The site on 60S ribosomal protein L23a poses a mixed chemical problem. Nonpolar side chains from a helix and a neighbouring strand lie beside exposed backbone groups and loops bearing both kinds of charge. A binder has to cover the greasy surface without crowding it or leaving polar groups unpaired. Here the binder is a helical minibinder of 91 residues.

Target sequence: VKKIEDNNTLVFIVNVKANKHQIKQAVKKLYDIDVAKINTLIRPDGEKKAYVRLAPDYDALEVANKIGII

Starting binder: QQHRRGRSLTVEDLKRIMRRMRERASEMSTADKRAMVQAIATNDAERFRQLLERFPDIFDGEDVDLLVRAVEQDDLDGIILLQIAFSALLQ

Predicted complex (target, then binder):
Amino acid sequence: VKKIEDNNTLVFIVNVKANKHQIKQAVKKLYDIDVAKINTLIRPDGEKKAYVRLAPDYDALEVANKIGII
Amino acid sequence: QQHRRGRSLTVEDLKRIMRRMRERASEMSTADKRAMVQAIATNDAERFRQLLERFPDIFDGEDVDLLVRAVEQDDLDGIILLQIAFSALLQ
């Protein structure tokens, strides 16, 4: 897990076929939060990581702590 | 028992399961959580079922069937939702 506190960013492992719009919609559906920006990285072994930066109104650490309630 | 007959996993189902996972997260090791995420990411439905069945207090039989079917169907929207939900355990 990367440095969430430095960038207000959550990190997820997603299917390589997933685009940024699909990832954004899934995060909004599950956590009811606004996303500022998504960056993705595809590793050579086929694993895709999504770096989901939250809107300033949301604290990624607080959201991560509340995740089981959604 | 309206959830037992071949239906698809809904967002409401997943939110309910996520709440149970949050409430009982300490029962799962980091290794277990990582294995679940990897099984979803690689579409390994058999492994995913085996992992889920180890925690019957978190995942009842209907929930296991719903989750595993979502992986088996390889429906991208459903897979993304699962991956987001289970990756959250590792935050």

Nothing is measured at the bench: a model predicts every structure, and its scoring decides each outcome.

At the start, the binder's helix 5 does most of the work, with I80 and L81 against the target's helix, I84 among target F12, V27, L30 and Y31, and S87 beside the target's strand. Helix 1 also covers target L30 and Y31, and helix 2 reaches target I13. Every replacement is in the binder, and each step is made on the running best and compared with it.

Step 1, L76T + S87L, gives a far poorer predicted binder. In helix 5, L76 rests on target N15 and K17, while S87 touches target F12 and hydrogen-bonds to the backbone of I13. The variant has no reliable bound structure, so its contacts cannot be read. Threonine has less reach and leucine lacks a hydroxyl, and either could matter. The starting design remains the running best.

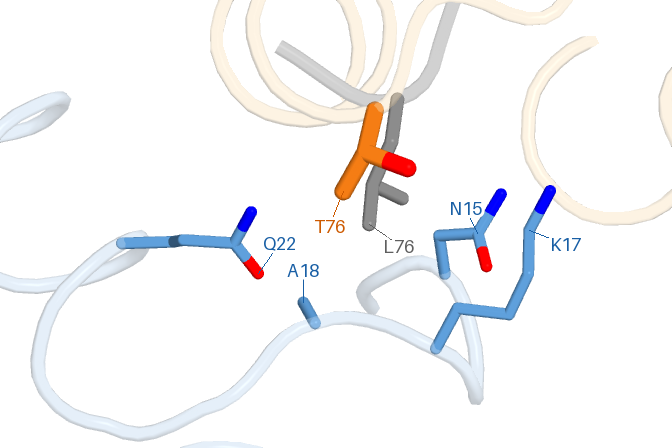
L76T beside target N15, K17, A18 and Q22, with the old side chain in gray, the new one in orange and target residues in blue. Only one of the repeated predictions is pictured each time, with dashes for its possible hydrogen bonds; the text counts only contacts that most of the models share.

With L76M + I80T in step 2, the modelled interaction gets stronger. M76 keeps target N15 and K17 and adds A18. T80 exchanges the isoleucine's contact with target A18 for I23 and A26, while staying on Q22. Binder A41 gains a backbone hydrogen bond to target N15 and binder D74 a salt bridge with target K17, although Q83 and I84 each lose a contact. A flexible chain paired with a smaller neighbour may let helix 5 settle closer to this loop. Both replacements are carried forward.

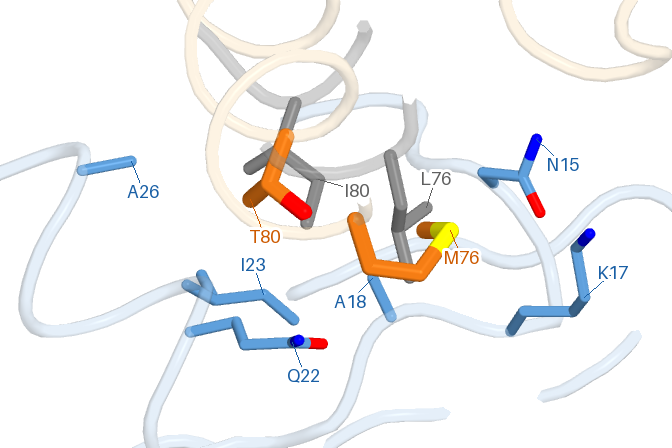
L76M + I80T with target N15, K17, A18, Q22, I23 and A26.

Step 3, I79N + S87W, is inferior by the score. N79 adds a hydrogen bond to target N15, and W87 spreads over target V11, F12 and I13. However, the serine's hydrogen bond to the I13 backbone disappears, as does the one from binder Q91 to the backbone of target V11. The extra packing probably fails to repay the loss of these bonds along the strand, and the pair is dropped.

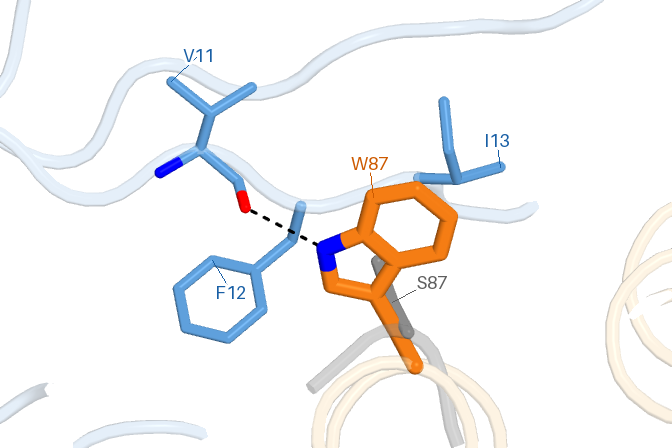
S87W with target V11, F12 and I13.

K15L + D77S + L81F, step 4, is predicted to be very harmful. Leucine in place of helix 1's K15 loses the salt bridge with target D32 and only grazes L30. S77 gives up the aspartate's hydrogen bond to target Q22. F81 still lies on target A26 and L30 and adds K29. Two polar links vanish as a rigid ring arrives, so the cause cannot be narrowed down. None is kept.

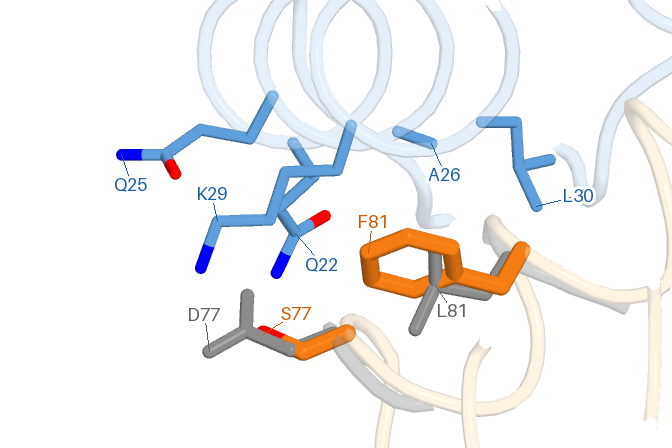
L81F + D77S with target Q22, Q25, A26, K29 and L30.

Step 5 makes M36L + Q38R + Q83A, and the result is a better predicted binder. Position 36 has no lasting contact in either form. In helix 2, R38 turns a hydrogen bond with target E47 into salt bridges with both D45 and E47, a natural match for an acidic patch. A83 keeps only target V14, giving up I13 and a hydrogen bond to the N15 backbone. Binder M76 gains target Q22, while a few contacts lapse, including the bridge from binder K15 to target D32. Charge pairing or relief of crowding could explain the gain, and all three replacements enter the running best.

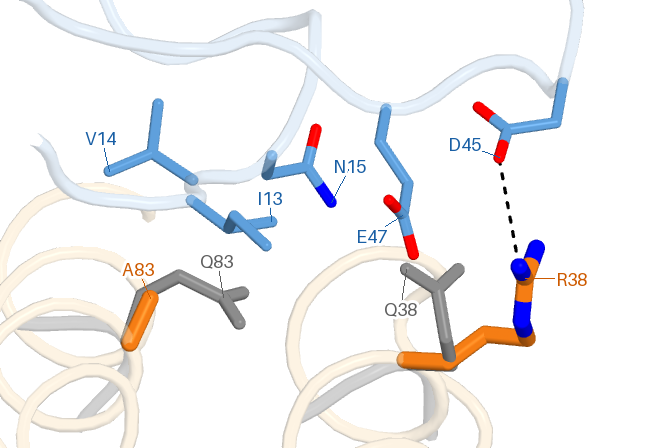
Q83A + Q38R with target I13, V14, N15, D45 and E47.

In step 6, D77G + L81V + A83I, the modelled interaction gets much weaker. No dependable bound arrangement emerges. Previously D77 hydrogen-bonded to target Q22, L81 covered A26, K29 and L30, and A83 sat on V14. Glycine removes a polar partner, valine shortens a packing side chain and isoleucine adds bulk by the strand. Any of these might unseat helix 5, and the set is discarded.

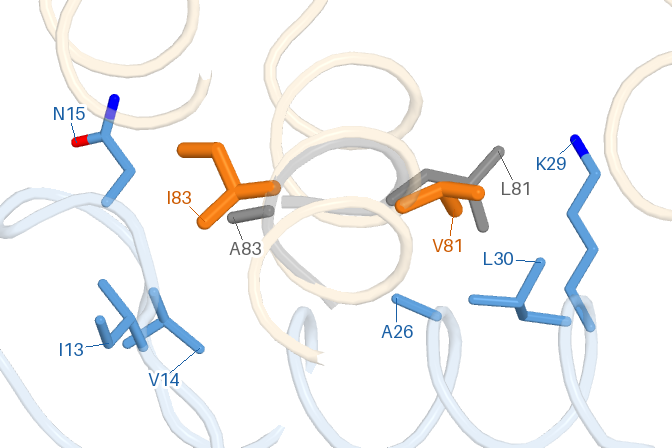
L81V + A83I with target I13, V14, N15, A26, K29 and L30.

Step 7, T42V + L81I, is predicted to be harmless. Position 42 in helix 2 stays peripheral, brushing target N15 and now G46. I81 holds target A26 but loses K29 and L30, while binder I84 picks up target I23. An aliphatic side chain of the same size seems acceptable at 81, even with fewer contacts. The running best is unchanged.

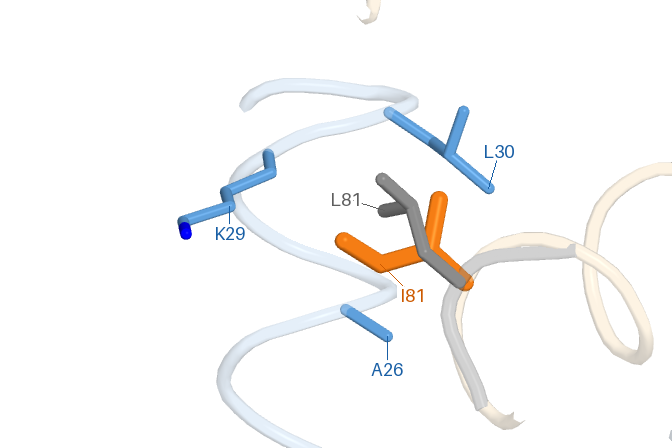
L81I with target A26, K29 and L30.

A41V + T80E + A88L yields a poorer predicted binder in step 8. V41 adds packing on target I13, V14 and N15. E80 leaves target Q22 and I23 for V14 and N15, hydrogen-bonding to the N15 backbone, and L88 trades target I69 for Y31 and I67. Meanwhile binder K15 loses target L30, R38 loses D45 and M76 loses A18. The three larger side chains appear to gain contacts at the expense of established ones, and they are not retained.

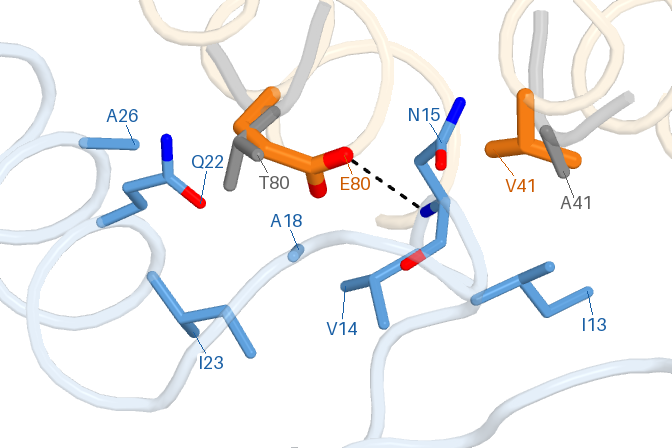
T80E + A41V with target I13, V14, N15, A18, Q22, I23 and A26.

Step 9, L81F + A85W + Q91W, scores as far inferior. F81 loses target A26, W85 fills in against target L30 and Y31, and the terminal W91 reaches a broad nonpolar patch including target I4, L10, F12 and I67. Yet binder L14 and K15 come off target L30, and M18 comes off Y31. The new rings plausibly take up room that helix 1 needs, so more surface on one helix costs another its hold. All three are dropped.

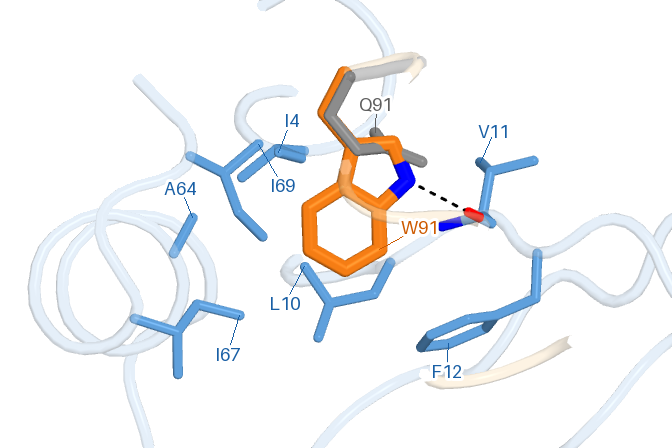
Q91W with target I4, L10, V11, F12, A64, I67 and I69.

R34Y + R38K, step 10, leaves the modelled interaction about the same. In helix 2, Y34 replaces a salt bridge to target E47 with a hydrogen bond and also packs on target I13. K38 makes only glancing contact with target D45, and binder Q91 loses target I69. Either the tyrosine compensates or these exposed salt bridges are worth little individually. Both arginines stay.

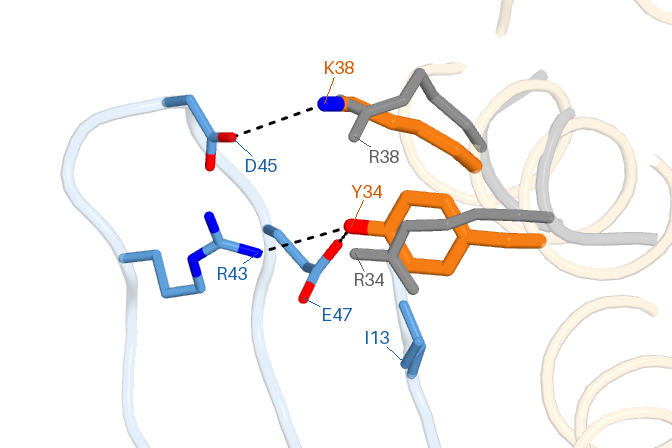
R34Y + R38K with target I13, R43, D45 and E47.

Step 11 introduces V11W + I79H + T80I, which is predicted to do great harm. Binder position 11 moves from target K29 to Y31, H79 loses even a light touch on target N15, and I80 meets A26 instead of A18, Q22 and I23. The whole binder shifts. Its D77 finds target K29 and its R22 the backbone of G68, but helix 1 loses its usual packing on L30 and Y31. Isoleucine was present at 80 in the starting design, so the tryptophan is a reasonable suspect, though it is not isolated. The set is rejected.

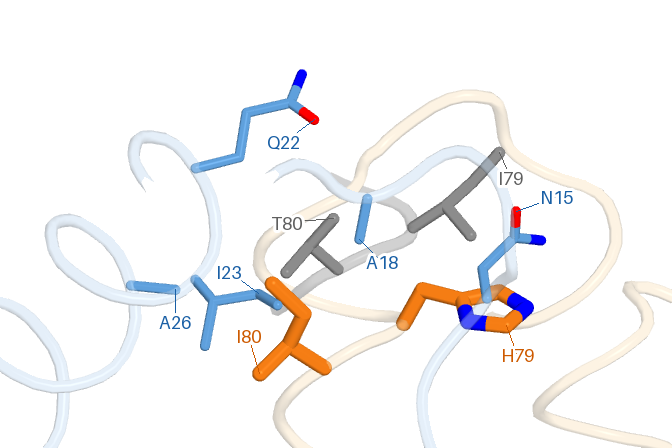
T80I + I79H with target N15, A18, Q22, I23 and A26.

The modelled interaction becomes far weaker with I84M + S87K in step 12, and no trustworthy complex is predicted. I84 had been nestled among target F12, V14, V27, L30 and Y31, where a branched side chain may fit better than methionine. Lysine puts a long, charged chain where serine bonded to the target's I13 backbone. Every replacement tried at 87 has come in a losing design, always alongside another change. Neither is kept.

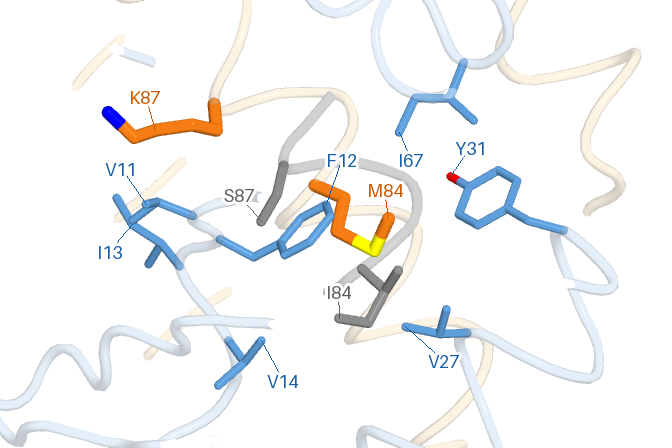
I84M + S87K with target V11, F12, I13, V14, V27, Y31 and I67.

Step 13, R38K + I79L, is about level by the score. K38 keeps a salt bridge with target D45 but not E47, and L79 loses the faint contact with target N15. Together with step 10, this suggests that lysine can stand in for arginine at 38 and that 79 contributes little packing. The running best stands.

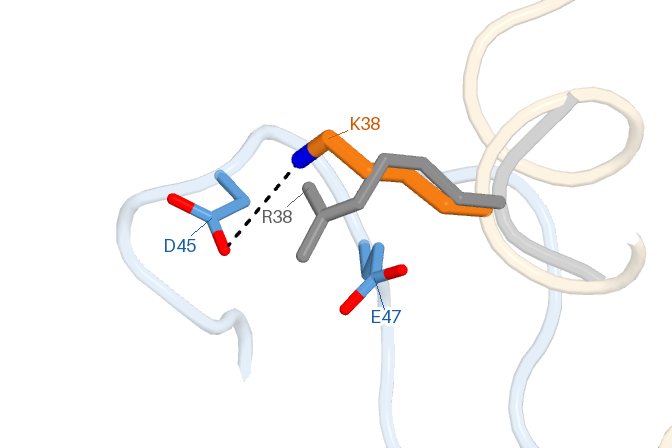
R38K with target D45 and E47.

L81Y + A83I makes a much poorer predicted binder in step 14. Y81 contacts the same target residues as leucine, A26, K29 and L30, while I83 adds I13 to V14. Binder N43 gains a hydrogen bond to target N15, but R38 loses D45 and M76 loses Q22. These modest changes do not account for so large a drop. Crowding is possible, since both a ring at 81 and isoleucine at 83 have appeared only in losing combinations. The pair is dropped.

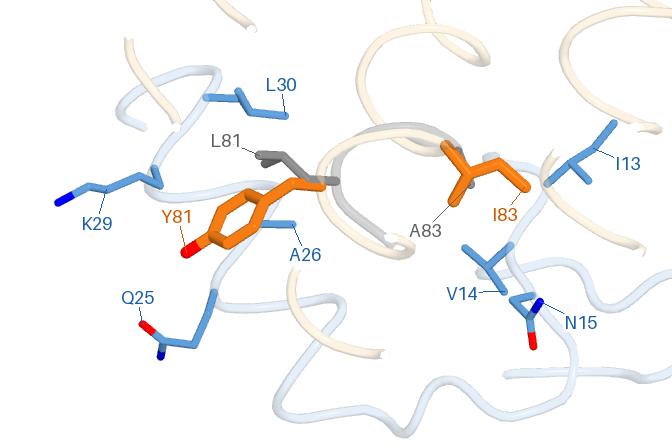
L81Y + A83I with target I13, V14, N15, Q25, A26, K29 and L30.

Step 15, R22F + T80Y, is predicted to be strongly harmful. In helix 1, F22 touches target G68 just as the arginine did. Y80 hydrogen-bonds to target Q22 but loses I23, and binder M76 is stripped of its contacts with target N15, K17 and A18. The tyrosine probably displaces the methionine one helical turn away, consistent with limited room at 80. Neither replacement is carried forward.

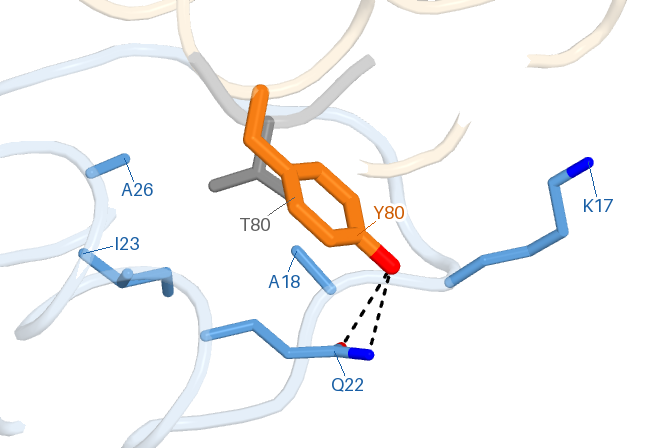
T80Y with target K17, A18, Q22, I23 and A26.

In step 16, E46A + I84V makes no appreciable difference to predicted binding. Position 46, in helix 3, stays clear of the target. V84 retains target F12, V27, L30 and Y31 and exchanges V14 for A26. This hollow apparently accepts a slightly smaller branched side chain, but with no gain the running best keeps I84.

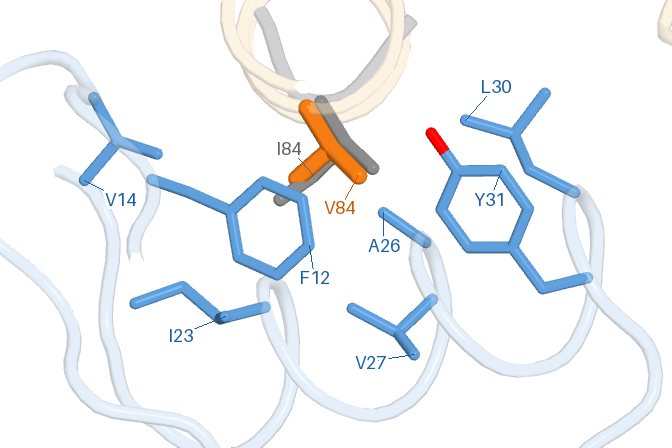
I84V with target F12, V14, I23, A26, V27, L30 and Y31.

Step 17, L14M + A88G, is superior by the score. M14 lies on target L30 as leucine did, and G88 exchanges packing on target I69 for light contact with F12, Y31 and I69. The clearer changes are nearby in helix 1: K15 regains its salt bridge with target D32 and hydrogen-bonds to the K29 backbone, and M18 returns to L30. Binder M76 loses target Q22. Added flexibility at 14 or reduced bulk at 88 may let helix 1 seat more closely. Both join the running best.

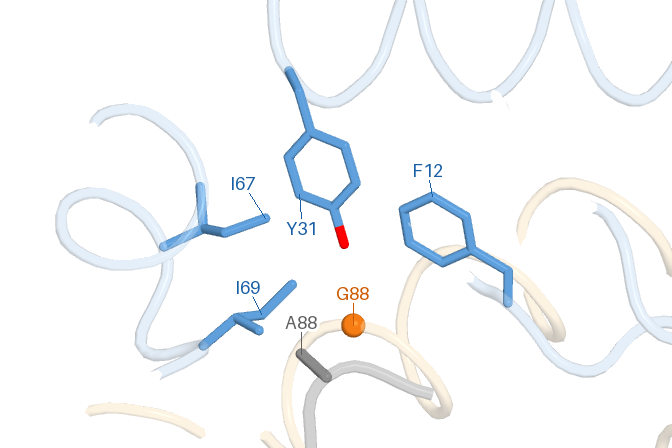
A88G with target F12, Y31, I67 and I69.

With R38E + M76Q + I84V, step 18, the modelled interaction weakens. E38 gives up the salt bridges to target D45 and E47 and places a negative charge near E47. Q76 keeps only target K17, losing N15 and A18. V84 preserves the isoleucine's contacts and was tolerated in step 16, so charge repulsion and the thinner packing at 76 are the likelier causes. The set is not kept.

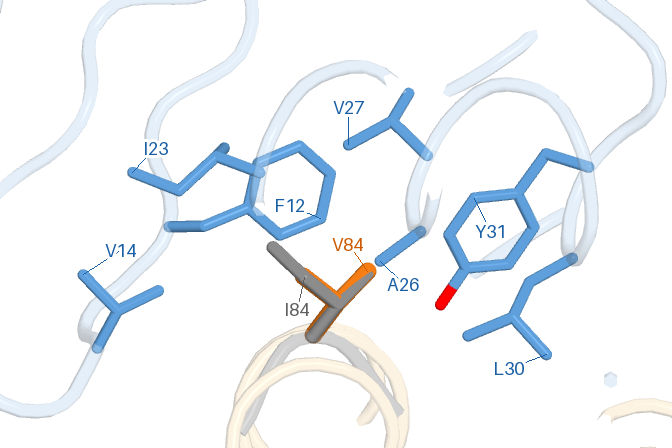
I84V with target F12, V14, I23, A26, V27, L30 and Y31.

Step 19, M14E + M18G, produces a far poorer predicted binder. E14 scarcely reaches target L30, and G18 has no side chain to cover L30 and Y31. Binder K15 also loses its links to target K29 and D32, and I84 loses target A26. Removing this nonpolar cover, with a glycine that may also loosen helix 1, probably undoes that side of the interface. Both are discarded.

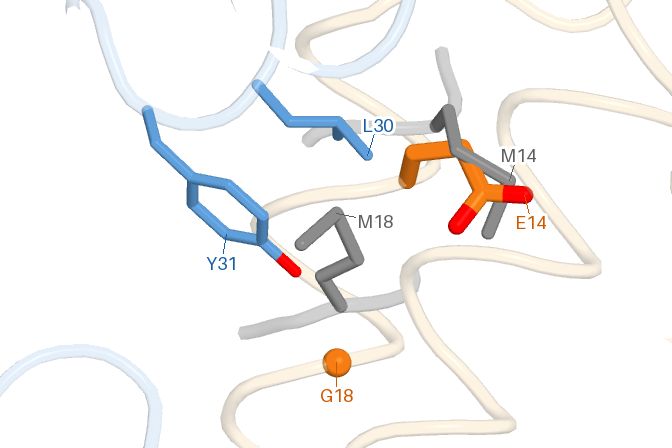
M18G + M14E with target L30 and Y31.

The best design overall is the one from step 17. It carries L14M + M36L + Q38R + L76M + I80T + Q83A + A88G and is a far better predicted binder than the start, with a confidently modelled interface.

Final binder: QQHRRGRSLTVEDMKRIMRRMRERASEMSTADKRALVRAIATNDAERFRQLLERFPDIFDGEDVDLLVRAVEQDDMDGITLLAIAFSGLLQ

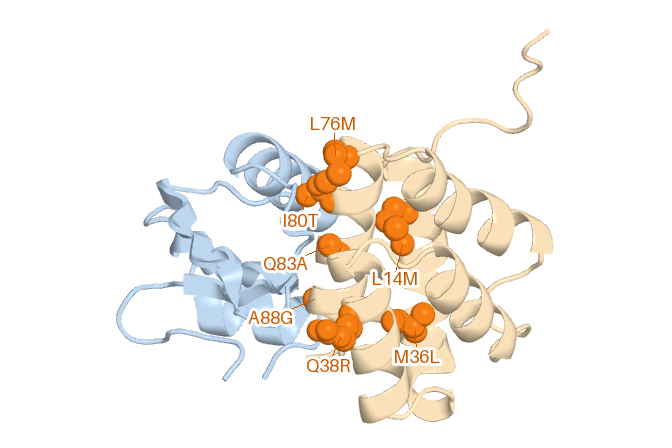
The whole final complex, with the target in pale blue, the binder in pale orange and side chains that differ from the start as orange spheres.

The predictions favor a binder that covers the target's nonpolar centre with aliphatic side chains of moderate size. That means isoleucine or valine at binder position 84, among target F12, V27, L30 and Y31, and leucine or isoleucine at 81, against target A26. Helix 1 completes the cover of L30 and Y31 with nonpolar residues at 14 and 18. Methionine at 76 suits the target's loop from N15 to A18, and the best models keep its helix 5 companions small, with threonine at 80, alanine at 83 and glycine at 88.

Around that centre, the models favor serine at 87 and glutamine at 91 for hydrogen bonds to the target's strand backbone. They also favor arginine or lysine at 38 facing target D45 and E47, K15 facing target D32, D74 facing target K17, and D77 bonding to target Q22. Because the replacements came in groups, these preferences are inferences. The predictions argue against aromatic rings at 80 and 81, bulky residues at 83 and 87, an acid at 38, and any added packing that pulls helix 1 off target L30 and Y31.